# Mutations in a nanobody against a Campylobacterota GGDEF domain protein

A glutamate on one helix, cradled by the backbone of a nanobody loop, marked this site on a GGDEF domain-containing protein from Campylobacterota. All structures and outcomes described here came from computation, and none was measured in the laboratory.

Target sequence, possibly a single domain: MLTFERRNKNDLSFHEDEIKLAQKMMDRLRSTVEFLYYLMDRKEGLSFTMILFSSDDLKLESLLDKWKRQTDILYEIDKTNNIYVLLCQSTDMEGGEQFAEILMSNVRMHGGKSSYCVQTEVKTTSYTIQEIIFTMVEKYIDIRQEKAFNKVFFTKLGEIEYL

Starting nanobody: QLQLVESGGGLVQPGGSLRLSCAASGFTNVVSFMAWVRQPHGKGLEYIATISWLGLRKYYSDSVKGRFTISRDNAKNTLYLQMNSLKPEDTAMYYCARLVVLPYSTEDYKGQGTQVTVSS

This is the structural model for those sequences.
């Protein structure tokens, strides 16, 4: 009776980076999303777009703060891995795409060669913050593994597909 | 209270196929990663497949890679395992497991299991 060493996480270690990133996003974003949900429940037509953005070769720390609009909210998710989130109030999917393209162009103009971008428009309060975050994080990890840089990727919360 | 109920096991000849299902009820609105775990009689647990929340990322142990396919239907709160080209070594009790994602609990949950027996 030797073996209750079945805490073998090797089969599950593939997901640990995804879970850690999602937790960092929860810690940073929870209060603000809860507040935005409070407003959305009381006033029809409100929405926001969440943009998850990173670059492999340009430090974004102060640059995103200069490039964003005053109404956008910038969160540092992981400084070491250069991962940030922008919450863009009253911004639909098309507006978010245009802004993300500007961000990626600015990265290139400042000598960066690659950036990764995933966004979603949040138009309803029916999804939990966990559903939003894990939907975006799973897509982000996917595009990172595929090295699909310098493109804007979207997730739609109502289009979660399962095969 | 979360409940996981596995089904679809049985006796099958080598080379045959089975499809396992796992029905979840209770606290199913929690974002979760799901897994299939098996336990051959008198041996330890082996995590054989995992699937992420959206199903975009799947992992398989080397012992089943290429033969088994994990999938999930979040609208039905159901996890599946398609098992093809079954071998006698696949004989085991099969469990589905929910890997609870923070901030809640990291404790794994499993159901009662479903027996798969591969023999001539």
């Amino acid at each position: 009776m030797l073996t209750f060493e079945r805490r073998n996480k090797n089969d599950l270690s593939f997901h640990e980076d995804e879970i850690k990133l999602a937790q960092k996003m929860m810690d940073r974003l929870r209060s603000t999303v809860e507040f935005l949900y409070y407003l959305m429940d009381r006033k029809e037509g409100l929405s926001f777009t969440m943009i998850l953005f990173s670059s492999d070769d340009l430090k974004l720390e102060s640059l995103l703060d200069k490039w964003k609009r005053q109404t956008d909210i910038l969160y540092e998710i992981d400084k070491t891995n250069n991962i940030y989130v922008l919450l863009c109030q009253s911004t639909d999917m098309e507006g978010g795409e245009q802004f993300a393209e500007i961000l990626m162009s600015n990265v290139r103009m400042h000598g960066g060669k690659s950036s990764y971008c995933v966004q979603t428009e949040v138009k309803t309060t029916s999804y939990t913050i966990q559903e939003i975050i894990f939907t975006m994080v799973e897509k982000y990890i996917d595009i990172r593994q595929e090295k699909a840089f310098n493109k804007v990727f979207f997730t739609k919360l109502g289009e979660i597909e399962y095969l | 209270q979360l409940q996981l109920v596995e089904s679809g096991g049985g006796l099958v000849q080598p080379g045959g196929s089975l499809r396992l299902s796992c029905a979840a009820s209770g606290f199913t609105n929690v974002v979760s990663f799901m897994a299939w775990v098996r336990q051959p009689h008198g041996k330890g647990l082996e995590y054989i497949a995992t699937i992420s929340w959206l199903g975009l990322r799947k992992y398989y142990s080397d012992s089943v890679k290429g033969r088994f396919t994990i999938s999930r239907d979040n609208a039905k709160n159901t996890l599946y395992l398609q098992m093809n080209s079954l071998k006698p070594e696949d004989t085991a009790m099969y469990y589905c497991a929910r890997l609870v994602v923070l901030p809640y609990s990291t404790e794994d949950y499993k159901g009662q299991g479903t027996q798969v027996t591969v023999s001539s």

Residues are numbered sequentially along each chain, without an antibody scheme. The glutamate, target Glu138, was hydrogen-bonded to binder Ser52 and the backbone from Trp53 to Leu56. Nearby, binder Val31, Phe33 and Val101 gathered around target Phe134.

## Histidine in place of Leu56, lysine in place of Arg57

Together, these mutations were predicted to weaken binding relative to the starting design. Binder Leu56 had lain against target Glu138 and Lys139, while Arg57 had formed a salt bridge with target Glu18 and hydrogen bonds to Gln145 and the Phe14 backbone. The new design could not be placed reliably, and neither mutation could be blamed alone.

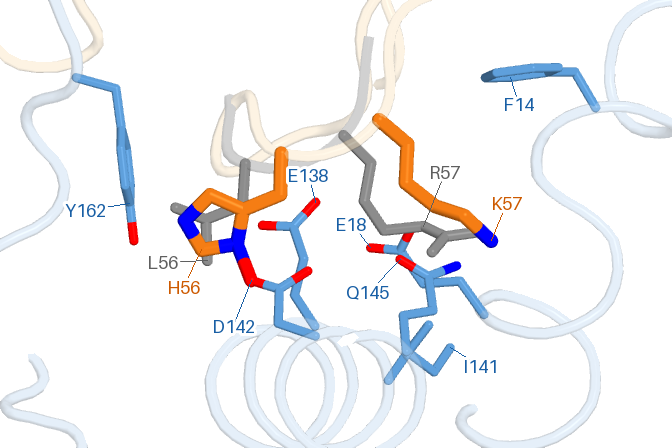
Lysine in place of Arg57 and histidine in place of Leu56, with old side chains gray, new ones orange and target residues, including Glu18 and Glu138, blue. The close-ups each come from a single predicted structure, whose polar contacts are dashed; the text goes by what most predictions agree on, which may be fewer bonds.

## Threonine in place of Val31, tyrosine in place of Trp53

This pair was predicted to weaken binding greatly. Binder Val31 had rested on target Gln130, Glu131 and Phe134, and the Trp53 backbone had bonded to target Glu138. Added polarity beside Phe134 or a smaller ring in the loop might have been responsible, but no trustworthy complex emerged.

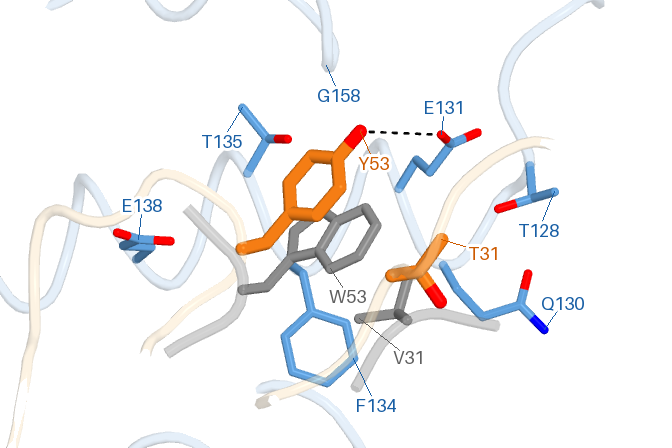
Tyrosine in place of Trp53 and threonine in place of Val31, with target Glu131, Phe134 and Glu138.

## Valine in place of Thr50, glycine in place of Leu54

Much weaker binding was predicted for this design, whose position on the target was uncertain. Valine lacked the hydroxyl with which binder Thr50 had bonded to target His15. Glycine removed the side chain that had covered target Thr135, Glu138 and Ile160. Either loss could have mattered.

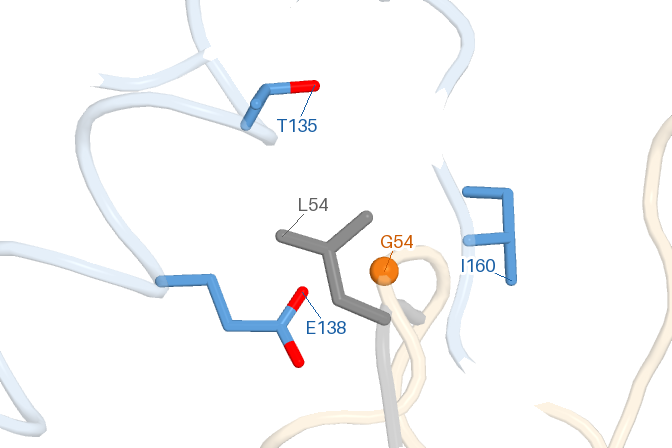
Glycine in place of Leu54, with target Thr135, Glu138 and Ile160.

## Tryptophan in place of Phe33

Enlarging this ring was predicted to weaken binding. Binder Phe33 had sat among target His15, Glu18, Ile19 and Phe134. Tryptophan may have been too bulky for that space, although there was no dependable model to confirm it.

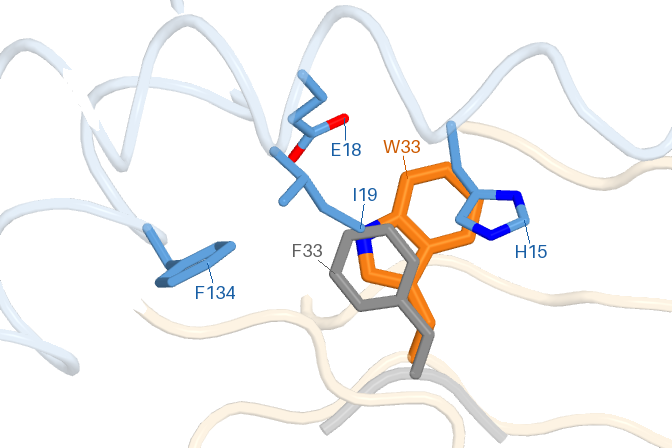
Tryptophan in place of Phe33, with target His15, Glu18, Ile19 and Phe134.

## Leucine in place of Arg57

This mutation was predicted to strengthen binding, and the design replaced the starting one as the best so far. Arginine's polar links to target Phe14, Glu18 and Gln145 gave way to leucine packing along Glu138, Ile141 and Asp142. The nanobody shifted, bringing its Ser52, Tyr59 and Tyr104 against target Glu138, His15 and Ile19, respectively. A compact nonpolar fit against the helix, with this resettling, apparently outweighed the salt bridge.

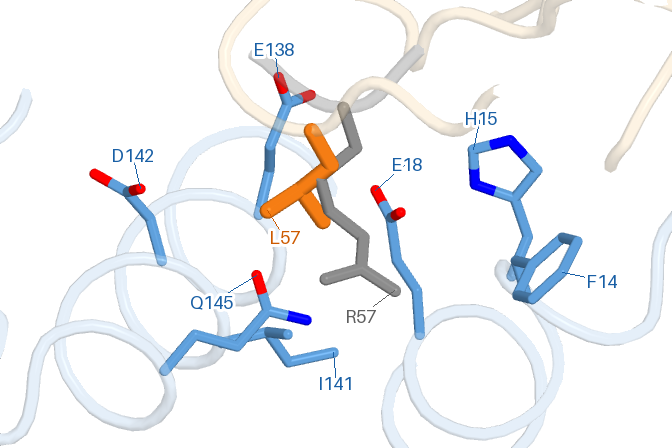
Leucine in place of Arg57, with target Glu18, Glu138, Ile141 and Asp142.

## Histidine in place of Ser52

Added to the Leu57 design, histidine was predicted to weaken binding sharply. Binder Ser52 had both touched and hydrogen-bonded to target Glu138. A ring probably could not fit where the small hydroxyl had, though the variant gave no reliable placement.

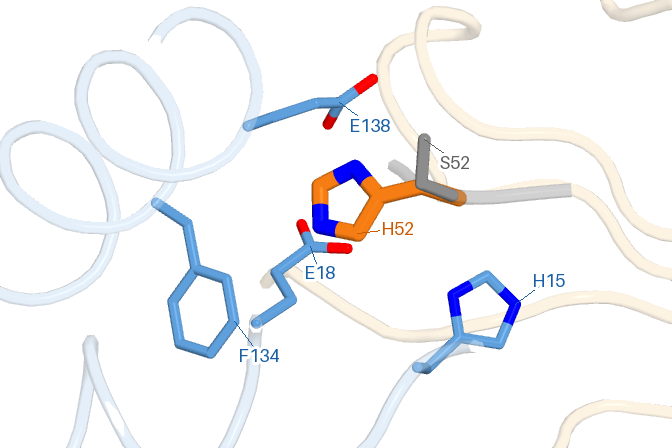
Histidine in place of Ser52, laid onto the earlier design's pose, with target His15, Phe134 and Glu138.

## Methionine in place of Asp108

Predicted binding strengthened, and methionine was carried forward with Leu57. Binder Asp108 had only grazed target Phe4, and methionine found no consistent partner. Elsewhere, binder Arg98 gained a hydrogen bond to the backbone of target Leu163, while binder Leu102 and Tyr104 left target Phe134 and Ile19. These contacts did not clearly explain the gain.

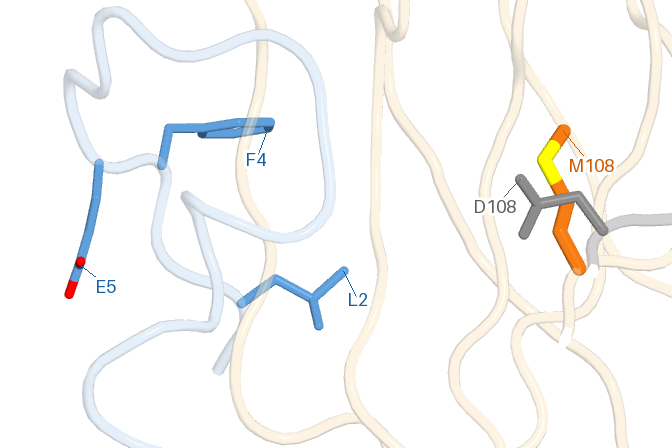
Methionine in place of Asp108, with target Leu2, Phe4 and Glu5.

## Isoleucine in place of Leu57

The isomer was predicted to weaken binding compared with the best design so far. It stayed on target Glu138 and Ile141 but traded Asp142 for His15. The nanobody moved, gaining contacts with target Leu12 while losing the packing of binder Thr50, Trp53 and Arg72 on target His15, Tyr162 and Leu163. Side-chain shape therefore seemed to matter beyond hydrophobicity.

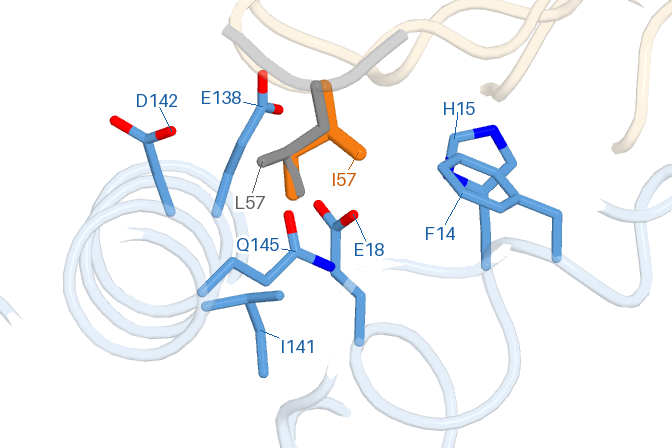
Isoleucine in place of Leu57, with target His15, Glu138, Ile141 and Asp142.

## Valine in place of Asn29

Weaker binding was predicted here. Binder Asn29 had hydrogen-bonded to target Tyr162, whereas valine made no lasting contact. The nanobody shifted, gaining target Gln23 and Asp27, but its Trp53 came off target Phe134 and Tyr162. The amide may have helped hold the binder's orientation.

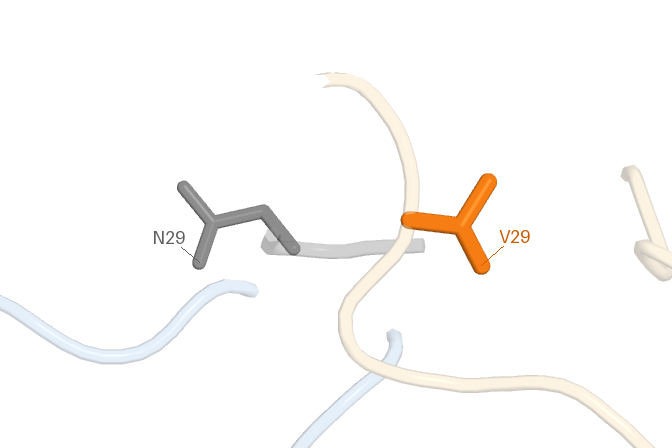
Valine in place of Asn29, with the old binder laid onto the new pose and no target residue close enough to draw.

## Methionine in place of Val31

The longer side chain was predicted to weaken binding severely. It kept valine's contacts with target Gln130 and Phe134 but lost Glu131. Despite some new packing elsewhere, binder Trp53, Asn74 and Arg98 lost contacts with the target's tail, Glu161 to Leu163. A short nonpolar residue probably seated this loop better.

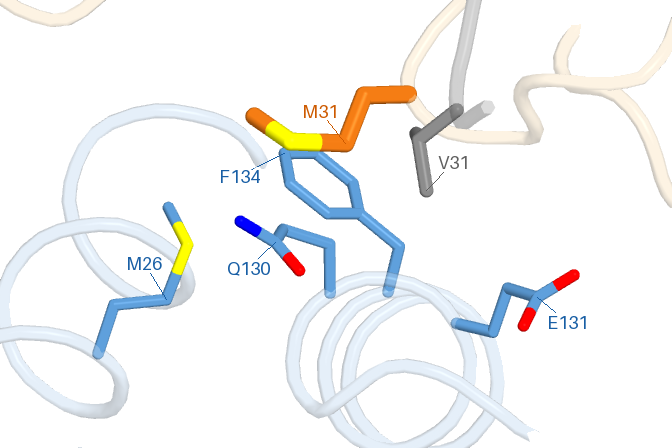
Methionine in place of Val31, with target Met26, Gln130, Glu131 and Phe134.

## Lysine in place of Arg98

Predicted binding was essentially unchanged, and arginine was retained. Lysine lost the hydrogen bond to the backbone of target Leu163 and found no stable replacement. As the nanobody shifted, new contacts from its Tyr47, Asn77 and Tyr104 to target Leu12, Leu163 and Arg30 may have offset this and other losses.

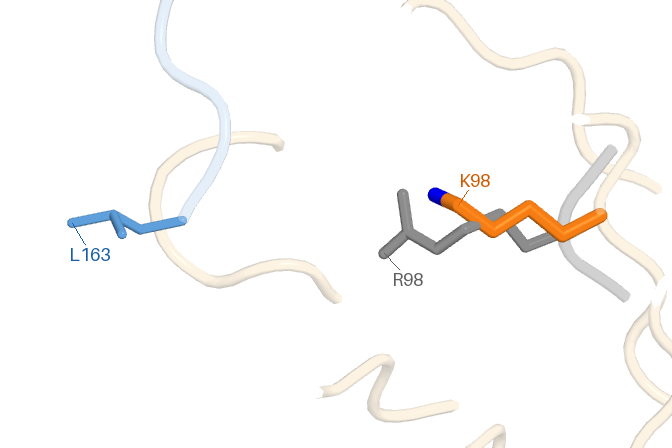
Lysine in place of Arg98, with target Leu163.

## Glutamate in place of Pro103, tryptophan in place of Tyr109

These mutations were jointly predicted to strengthen binding, and both were kept. Binder Pro103 had leaned on target Gln130, while glutamate only brushed target Gln23. Binder Tyr109 had lacked a regular partner, but tryptophan lay against target Leu2 and Phe4. Covering that hydrophobic patch was a plausible benefit, though neither mutation was tried alone.

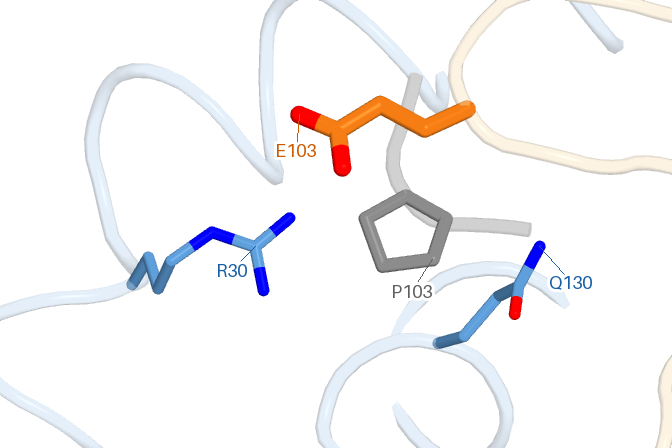
Glutamate in place of Pro103, with target Arg30 and Gln130.

## Arginine in place of Met108

This mutation was predicted to weaken binding. In the best design so far, binder Met108 had come to pair backbone to backbone with target Glu5 and rest against Glu5 and Arg7. Arginine merely skimmed target Leu12, and the nanobody shifted. Positive charge beside target Arg7 may have disrupted the pairing.

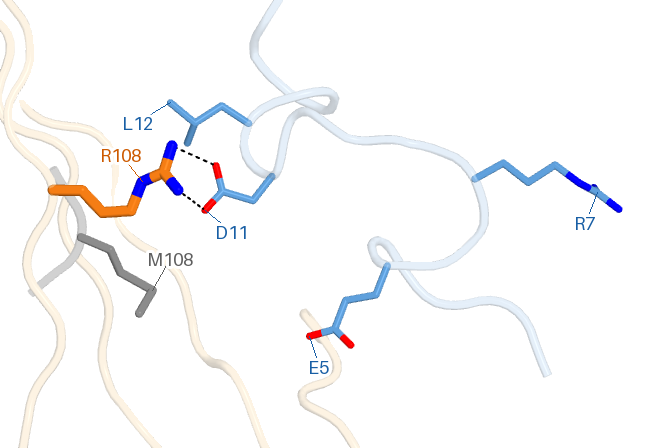
Arginine in place of Met108, with target Glu5, Arg7, Asp11 and Leu12.

## Histidine in place of Ile51

A large weakening of binding was predicted. Binder Ile51 had scarcely reached target His15, and histidine made no persistent contact, so direct interactions explained little. Binder Phe33, Tyr59 and Asn74 lost links to target Ile19, Gln145 and Glu161, although other contacts appeared. Isoleucine perhaps supported the binding surface from within the nanobody.

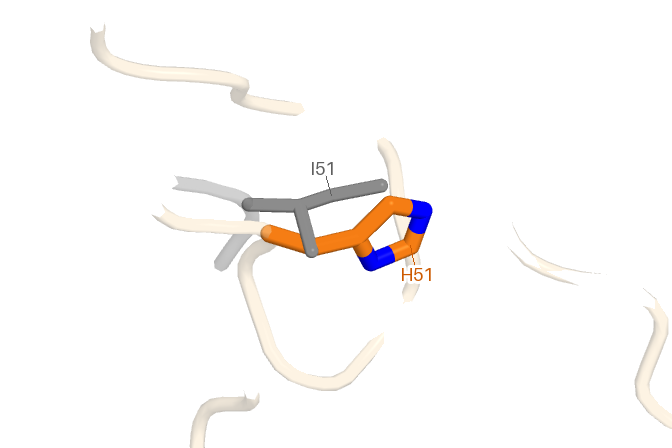
Histidine in place of Ile51, with no target residue near enough to show.

## Serine in place of Asn29

Serine was predicted to weaken binding. By this stage, binder Asn29 was hydrogen-bonded to target Glu131 and the Ser126 backbone, whereas serine hardly met Glu131. Binder Trp53 and Asn74 also let go of target Tyr162 and Glu161. Taken with the valine design, this suggested that the position needed both reach and polarity.

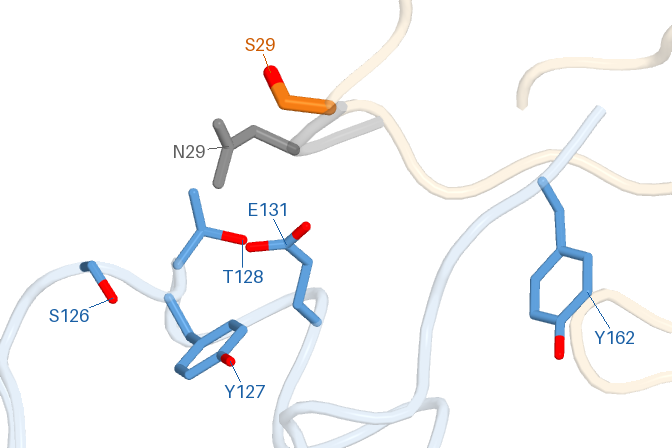
Serine in place of Asn29, with target Ser126, Glu131 and Tyr162.

## The final design

The best design overall carried leucine in place of Arg57, glutamate in place of Pro103, methionine in place of Asp108 and tryptophan in place of Tyr109. It was predicted to bind far more strongly than the starting nanobody, with a confidently modelled interface.

Final sequence: QLQLVESGGGLVQPGGSLRLSCAASGFTNVVSFMAWVRQPHGKGLEYIATISWLGLLKYYSDSVKGRFTISRDNAKNTLYLQMNSLKPEDTAMYYCARLVVLEYSTEMWKGQGTQVTVSS

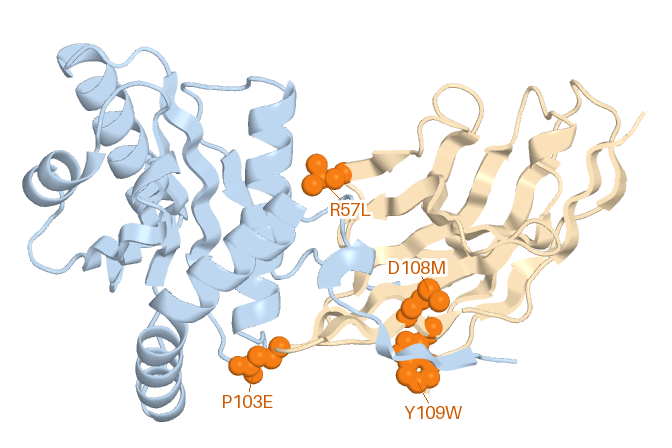
The whole final complex, with the target pale blue, the binder pale orange and side chains that differ from the start as orange spheres.

## What the predictions favored

The predictions favored a binder loop that offered its backbone to target Glu138, with a small hydroxyl at binder position 52 and leucines at 54, 56 and 57 along the helix. Around target Phe134, they preferred the binder's compact Val31 and single-ringed Phe33. Binder Asn29 supplied an amide for target Glu131, and Thr50 a hydroxyl for target His15.

The favored design also paired the backbone of binder Thr106, Met108 and Lys110 with the target's N-terminal strand. Uncharged methionine suited position 108, and binder Trp109 covered target Leu2 and Phe4, although its contribution was never separated from that of binder Glu103.

The changes to avoid in the binder, by these predictions, were extra bulk at 31, 33 or 52, loss of the amide at 29, histidine at 51, isoleucine or arginine at 57, and either charge at 108.